Nanobody mutations against an SGNH hydrolase-type esterase

The target was an SGNH hydrolase-type esterase domain-containing protein from the PVC group.

Target sequence: MIGTNNAGSSPADDIAAGVEAIVAELRKRLPESDILLLGVFPRSEKPDATREKLQKVNARIAKLDGGKVHYLDIGKAFLQEDGTISKEIMPDFLHLSPKGYELWAEAIEPSLSKLVDEKS

Starting nanobody (both chains numbered sequentially): QVQLAETGGGLVQPGGARTLSCAASESGARIFLMGWYRQAPGKPRELVAEIYSGGIARYGDSLKGRFTISRDNAANTVNLQMNNLAPEDTALYYCNALVFGYRTLERYWGQGTQVTVSS

Backbone model:
Amino acid sequence: MIGTNNAGSSPADDIAAGVEAIVAELRKRLPESDILLLGVFPRSEKPDATREKLQKVNARIAKLDGGKVHYLDIGKAFLQEDGTISKEIMPDFLHLSPKGYELWAEAIEPSLSKLVDEKS
Amino acid sequence: QVQLAETGGGLVQPGGARTLSCAASESGARIFLMGWYRQAPGKPRELVAEIYSGGIARYGDSLKGRFTISRDNAANTVNLQMNNLAPEDTALYYCNALVFGYRTLERYWGQGTQVTVSS
């Protein structure tokens, strides 16, 4: 799992391949663990080329869903209806604010609770 | 499928007040977000207010202070209190919800309720 592509202009396929490699290594090392795989969060104030790249990444990594891998895309929790992100949720259109983290926690709660209940 | 039913529209005089209500019809649906949008003739639809299941509320930039949104999670209802109404508030008001679906969040709209502020 060495050599994760971190180039600022990496193609969607390179980003997705990195995620796939991480998931594969986790499955190999921890075969009894459940993995909650989140779609990559939207960034930028408005829809742009980076958003389109991340949508392609998410379309590819969503296919990892199955068995112990549980894919979930909560990106809409951070978007207004017109596809914009407010500064209240992401002040720099990249990092979540405290309010943004509250929305994140609320959005994952149903999936996380289901996985915890199934283990007990 | 979630269905959203708006009530409370109608004619109101300038300076008046009105409460819009919206109820989600599907029992047991987990709803992340409920809110209101509006569209006046010839104008784009705009956010009025929205409120998350945890109680965080957001308002359209030009509407803050006159309108208040509240939510009853047990009843899956949302209310919009509108005060000091003016002719520019005349619009079709749509209820909106973001509902937990399979592997994602799904957006639903009501049919709209008309608010008309006559001078």

Every structure and effect on binding described here was computed, not measured.

1. The way I see it, R103Y in CDR3 was a large loss for predicted binding. In the starting design, my first template, R103 lay against target D65 and Y71, formed a salt bridge with D65 and made a backbone-to-backbone hydrogen bond with target D73. Tyrosine cannot keep that charge pairing, which may have mattered, but the candidate gave no reliable pose to check.

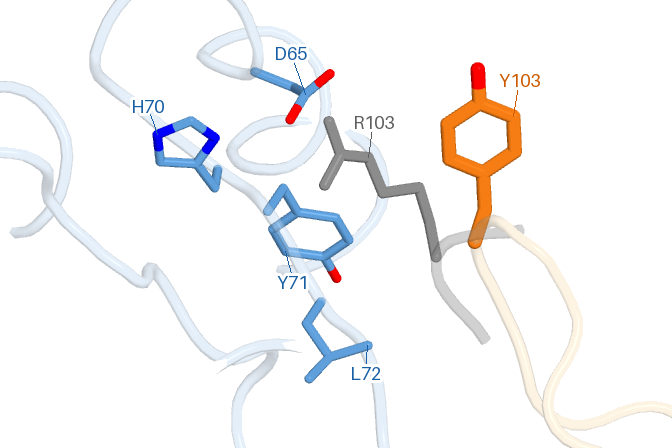
R103Y overlaid on the template's pose, with the old side chain gray, the new one orange and target D65, H70, Y71 and L72 blue. Here and below, any dashes link polar atoms that lie close in one sampled model; the discussion ignores those that don't recur across predictions.

2. With R30H in CDR1, modelled binding weakened sharply. R30 had rested on P110 in a target helix. Histidine is shorter and mostly neutral, but this candidate could not be placed with confidence, so the cause stayed unclear.

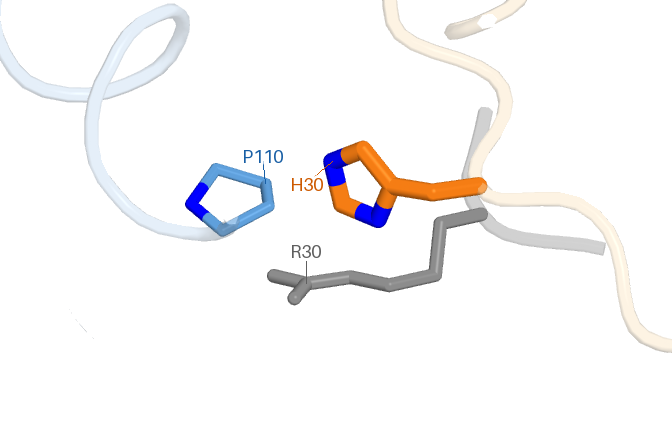
R30H beside target P110.

3. The F32V+L105V+R107N candidate was predicted to bind far less avidly than the template. F32 in CDR1 had covered target A77, L103, E106 and A107. In CDR3, L105 had contacted target K76 and A77, and R107 target E81. Shrinking all three probably removed too much packing, and no dependable complex emerged.

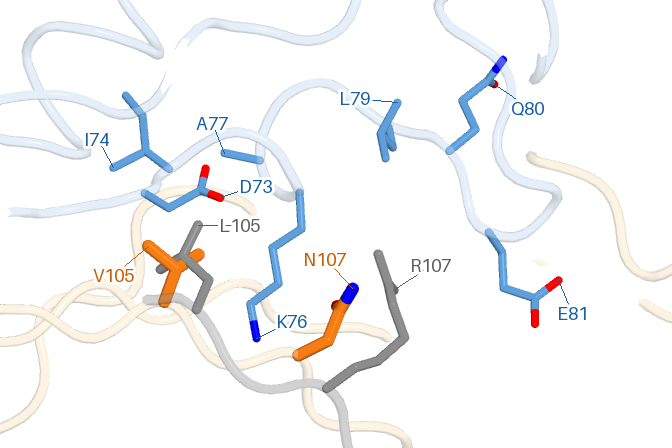
L105V and R107N near target K76, A77 and E81.

4. I read F100Y in CDR3 as a gain for predicted binding. The ring kept its place against target A107 and P110, and the residue now hydrogen-bonded to the backbone of target E106 and A107. The added hydroxyl presumably anchored a ring that already fitted. Binder R58 also picked up target I89, and binder L105 reached target I74. This became the template.

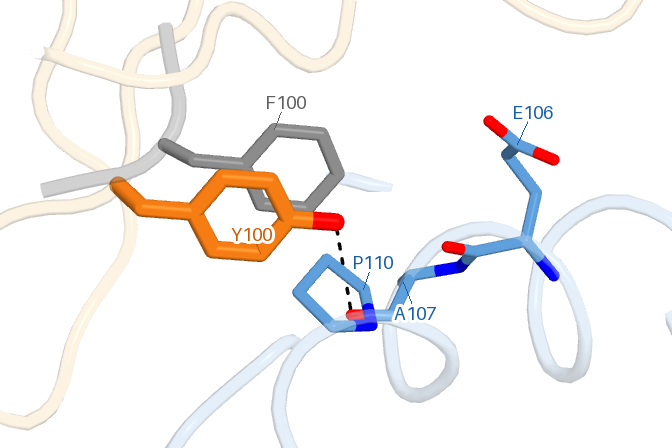
F100Y with target E106, A107 and P110.

5. With Y52L+L98E+Y102E, computed binding fell steeply. Y52 in CDR2 had leaned on target L103, while in CDR3 L98 met target K76 and Y102 grazed target D65. No trustworthy pose resulted. I suspect lost hydrophobic packing, or a new carboxylate near the target's acidic D65, but could not separate the two.

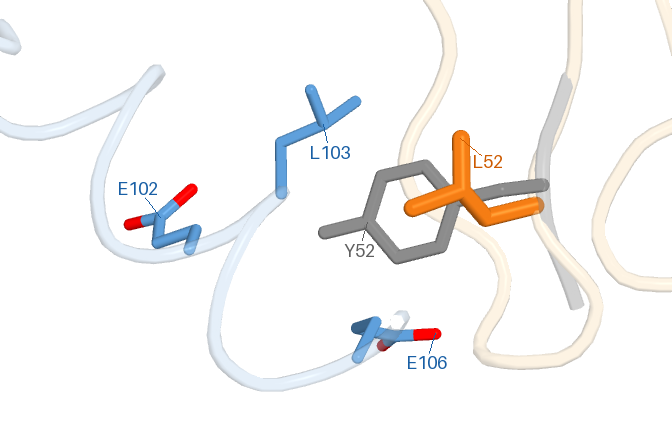
Y52L near target E102, L103 and E106.

6. The L98Y candidate was expected to bind less avidly than the template. Tyrosine lay against target K76 just as leucine had, but binder L105 lost its packing on that lysine, and binder R58 left target I89. The bigger ring seemed to disturb a neighbour without adding anything.

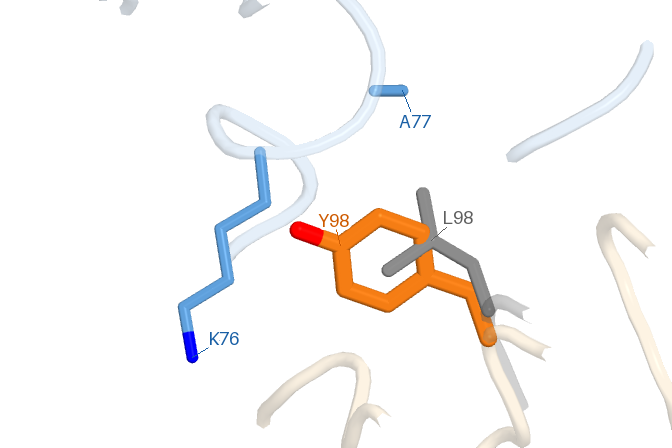
L98Y beside target K76 and A77.

7. As I see it, R103Y, now on the template carrying F100Y, was a loss for predicted binding. Tyrosine retained the packing on target D65 and Y71 and the backbone bond to D73, but dropped arginine's contacts with target A62. Binder L105 gained a backbone bond to target D73, apparently too little to offset this, as binder Y37 also lost its hydrogen bond to target E81.

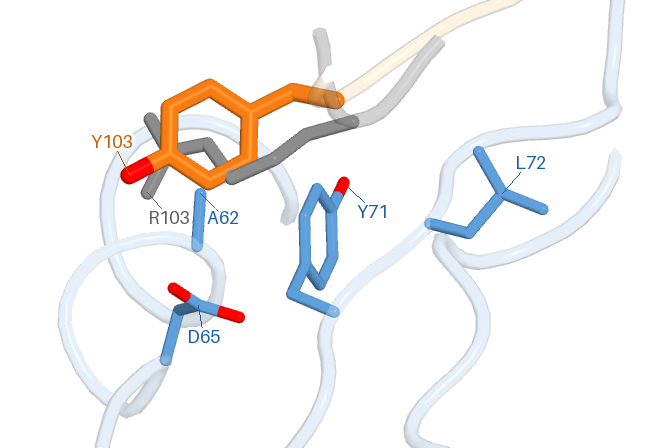
R103Y among target A62, D65, Y71 and L72.

8. With Y100F+G101T+L105S, all in CDR3, modelled binding weakened greatly. F100 lacked tyrosine's hydrogen bonds and shifted toward target I74 and A77, which L105 had covered. S105 only skimmed the target, as did T101, where glycine had made no lasting contact. Contacts in CDR1, CDR2 and the framework changed too, suggesting that the whole interface had slipped.

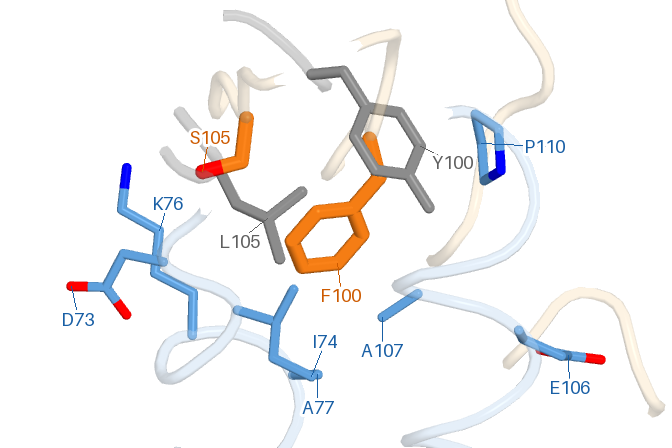
Y100F and L105S with target I74, K76, A77, A107 and P110.

9. The R30T candidate was predicted to bind about as well as the template, and was not kept. Threonine hardly reached target P110, where arginine had packed. That contact therefore looked dispensable on this template, so a shorter side chain alone was a poor explanation for the R30H result.

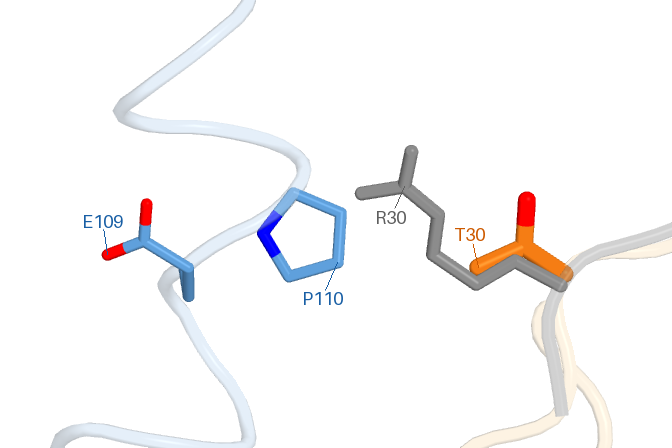
R30T near target E109 and P110.

10. To my eye, Y52W+R58K+L105Y was a major loss for computed binding. The original residues had contacted target L103, target I89 and the target's I74, K76 and A77 patch, respectively. Two enlarged side chains may have crowded the interface, though without a credible pose that remained a guess.

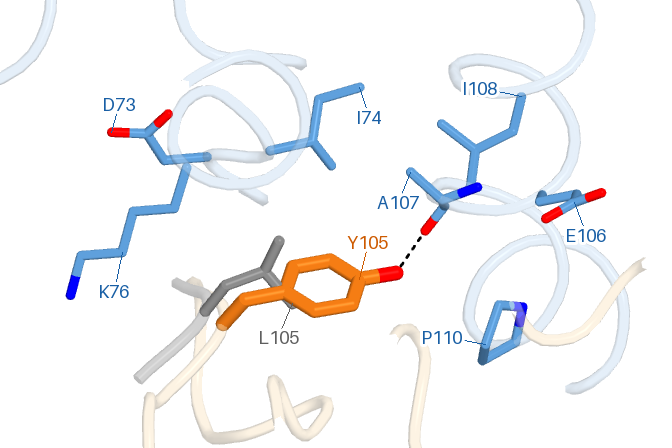
L105Y with target D73, I74, K76 and A107.

11. With F32S+S53L+G54F, predicted binding dropped heavily, and the binder's placement became uncertain. Serine removed the ring that had covered target A77, E106 and A107. Meanwhile, two small CDR2 residues that had brushed target E106 became bulky and hydrophobic, probably poor company for a carboxylate.

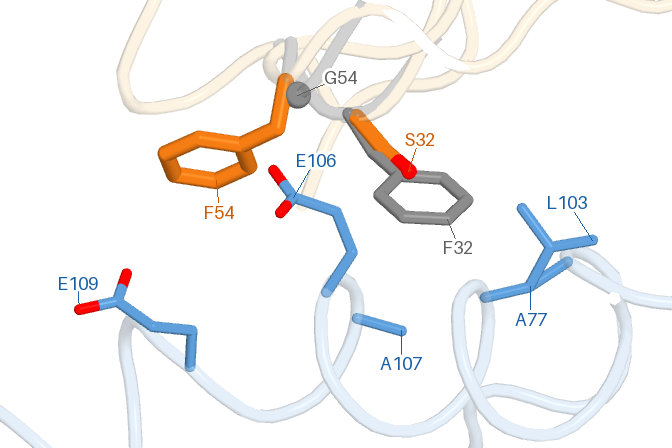
F32S and G54F overlaid on the template's pose, near target A77, L103, E106 and A107.

12. The T104G candidate was expected to bind far less avidly than the template, and it yielded no convincing pose. T104 had only grazed target L72, D73 and K76, so its contacts did not explain this. My inference is that glycine loosened CDR3 between R103 and L105, both of which bonded to the target through their backbones.

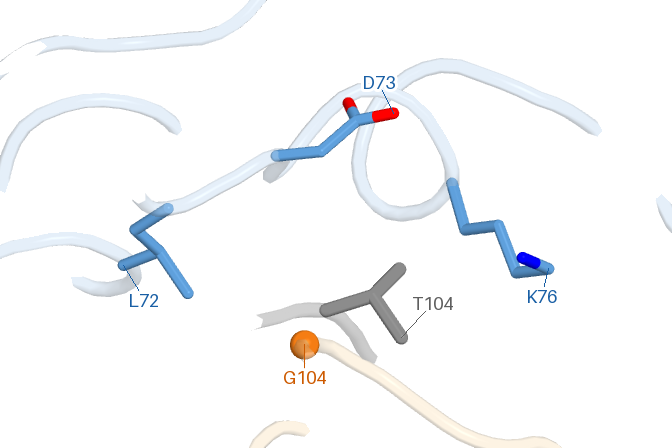
T104G overlaid on the template's pose, beside target L72, D73 and K76.

13. The way I see it, R107Y in CDR3 was a gain for modelled binding. Arginine had packed only against target E81, whereas tyrosine spanned both K76 and E81, its flat ring plausibly suiting their aliphatic stems. Binder R45 formed a salt bridge with target E81 and binder R58 traded target I89 for a hydrogen bond to Q80, although binder Y37 lost its bond to target E81. This became the template.

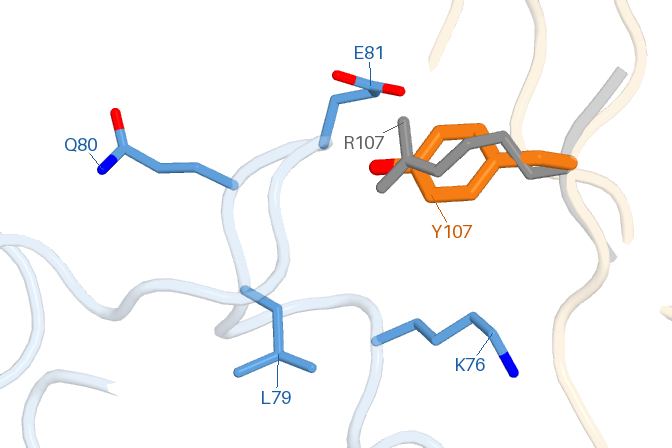
R107Y with target K76, L79, Q80 and E81.

14. With F32Y+Y52L+R103N, computed binding weakened. Y32 kept the old packing and added a hydrogen bond to the backbone of target L103, while L52 touched target E106 as well as L103. N103 preserved the backbone pairing with target D73 but gave up both packing and the salt bridge at D65. That loss may have outweighed the additions, though no mutation here was tested alone.

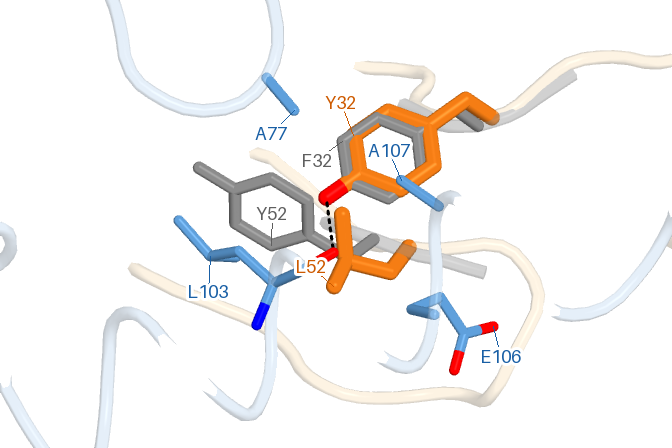
F32Y and Y52L near target A77, L103, E106 and A107.

15. The F32L+G54K+Y100F candidate was predicted to bind much less avidly than the template. L32 still reached phenylalanine's partners, and K54 added packing on target E106. However, F100 lost the hydrogen bond to the backbone of target A107, and binder Y107 came off target K76. I suspected the missing hydroxyl, but could not clear the other two mutations.

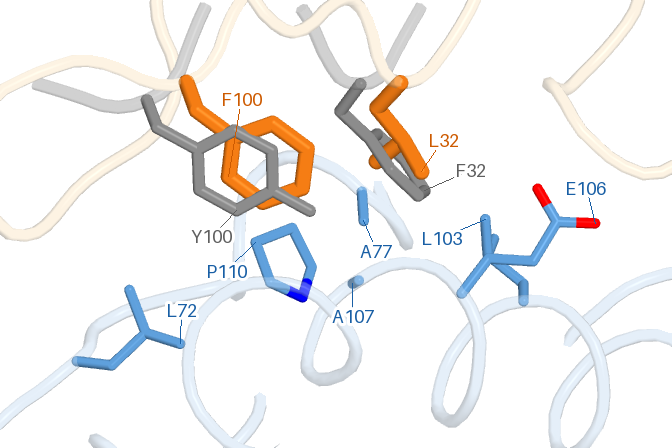
F32L and Y100F with target A77, L103, E106, A107 and P110.

16. I count G54R+R103Y+T104S as a gain for predicted binding. R54 kept glycine's backbone bond to target E106 and added packing, putting a positive charge near that acid. Y103 surrendered the salt bridge but still lay against target D65 and Y71, and S104, like threonine, made only glancing contact. Binder L105 switched its backbone bond from target K76 to D73, extending the pairing with that strand. Since R103Y alone had fared worse twice, its companions or the newer template presumably made the difference. All three mutations went into the template.

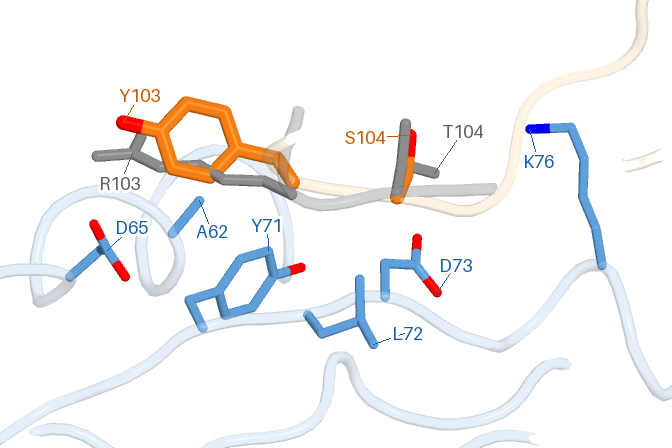
R103Y and T104S near target D65, Y71, L72 and D73.

17. With Y100S, modelled binding weakened drastically. Tyrosine had contacted target L72, A107 and P110 and hydrogen-bonded to the A107 backbone, while serine kept only P110. A hydroxyl alone was evidently insufficient, probably because the ring both filled the site and carried that group to its partner.

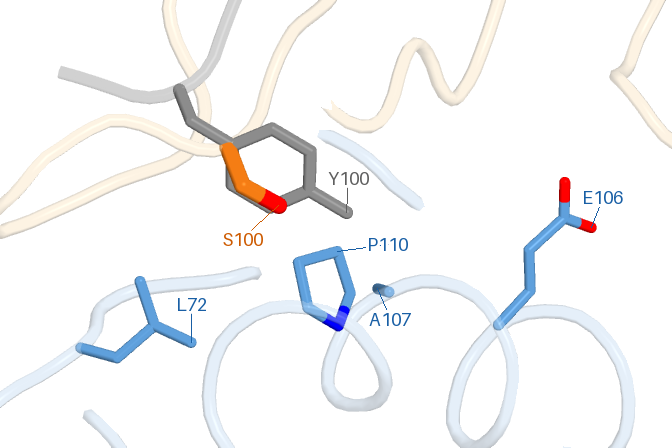
Y100S with target L72, E106, A107 and P110.

18. The I56L+L98M+Y102F candidate was expected to bind far less avidly than the template. L56 in CDR2 lost a faint contact with target E102, M98 stayed on target K76, and F102 could not make tyrosine's hydrogen bond to target D65. Binder Y107 also lost its packing on target K76 and E81, and binder R58 its bond to Q80. These conservative-looking swaps seemed to unsettle contacts well beyond their own.

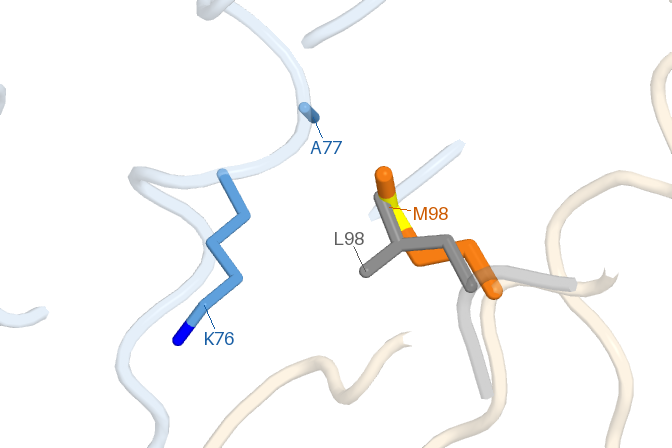
L98M beside target K76 and A77.

19. In my view, R54K+Y100F+Y107V was a large loss for computed binding. K54 matched arginine's contacts with target E106, although binder S53 lost its backbone bond there. F100 kept its packing but not the hydrogen bond to target A107, and V107 reached target K76 but not E81. Every candidate containing Y100F fared badly, always alongside other mutations, so candidate 4 remained the cleanest evidence for the hydroxyl.

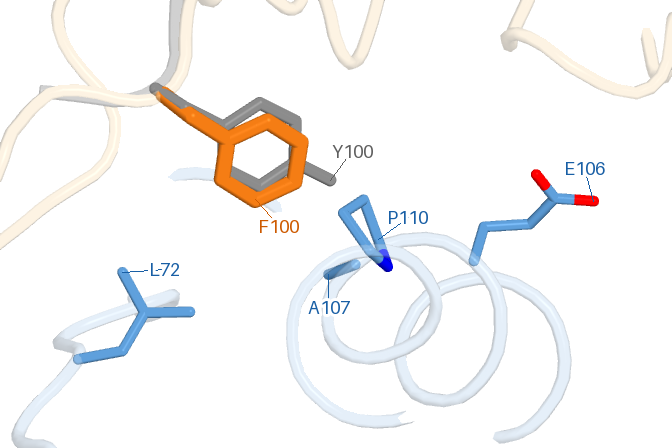
Y100F with target L72, E106, A107 and P110.

The best design overall was candidate 16, carrying G54R+F100Y+R103Y+T104S+R107Y. It was predicted to bind far better than the starting nanobody, with a confidently modelled interface.

Final sequence: QVQLAETGGGLVQPGGARTLSCAASESGARIFLMGWYRQAPGKPRELVAEIYSRGIARYGDSLKGRFTISRDNAANTVNLQMNNLAPEDTALYYCNALVYGYYSLEYYWGQGTQVTVSS

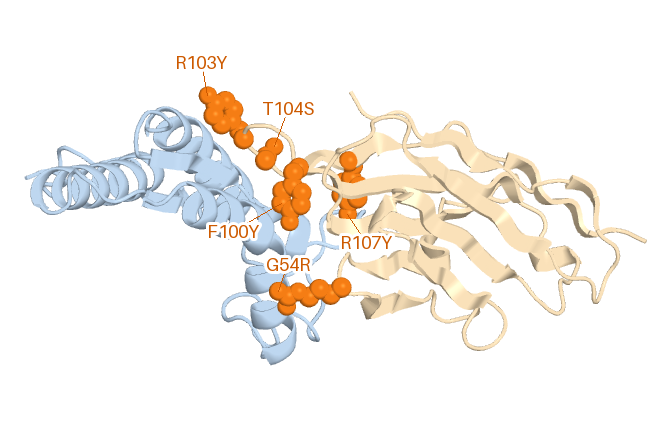
The final complex, with the target pale blue, the binder pale orange and side chains that differ from the start as orange spheres.

For this target, the predictions favored a CDR3 that combined aromatic packing with backbone pairing. The best-supported choices were tyrosine at binder position 100, packing on target L72, A107 and P110 while bonding to the helix backbone, and tyrosine at 107, spanning target K76 and E81. Between them, binder residues 103 and 105 paired with the backbone of target D73, and L105 covered target I74, K76 and A77. Binder position 104 accepted threonine or serine. Arginine beat tyrosine at 103 in single mutations, and tyrosine was favored only in combination.

Around that core, the favored binder kept F32 over target A77, E106 and A107, Y52 on target L103, S53 and R54 at target E106, L98 on target K76 and Y102 bonded to target D65. Framework Y37 and W109 rested on target E81. The CDR preferences here came mostly from grouped mutations and were less certain, and the framework was never varied.

The predictions argued against glycine at binder position 104, histidine at 30, tyrosine at 98, and removing either the ring or the hydroxyl of Y100. They also disfavored every combination that shrank F32 or replaced L105.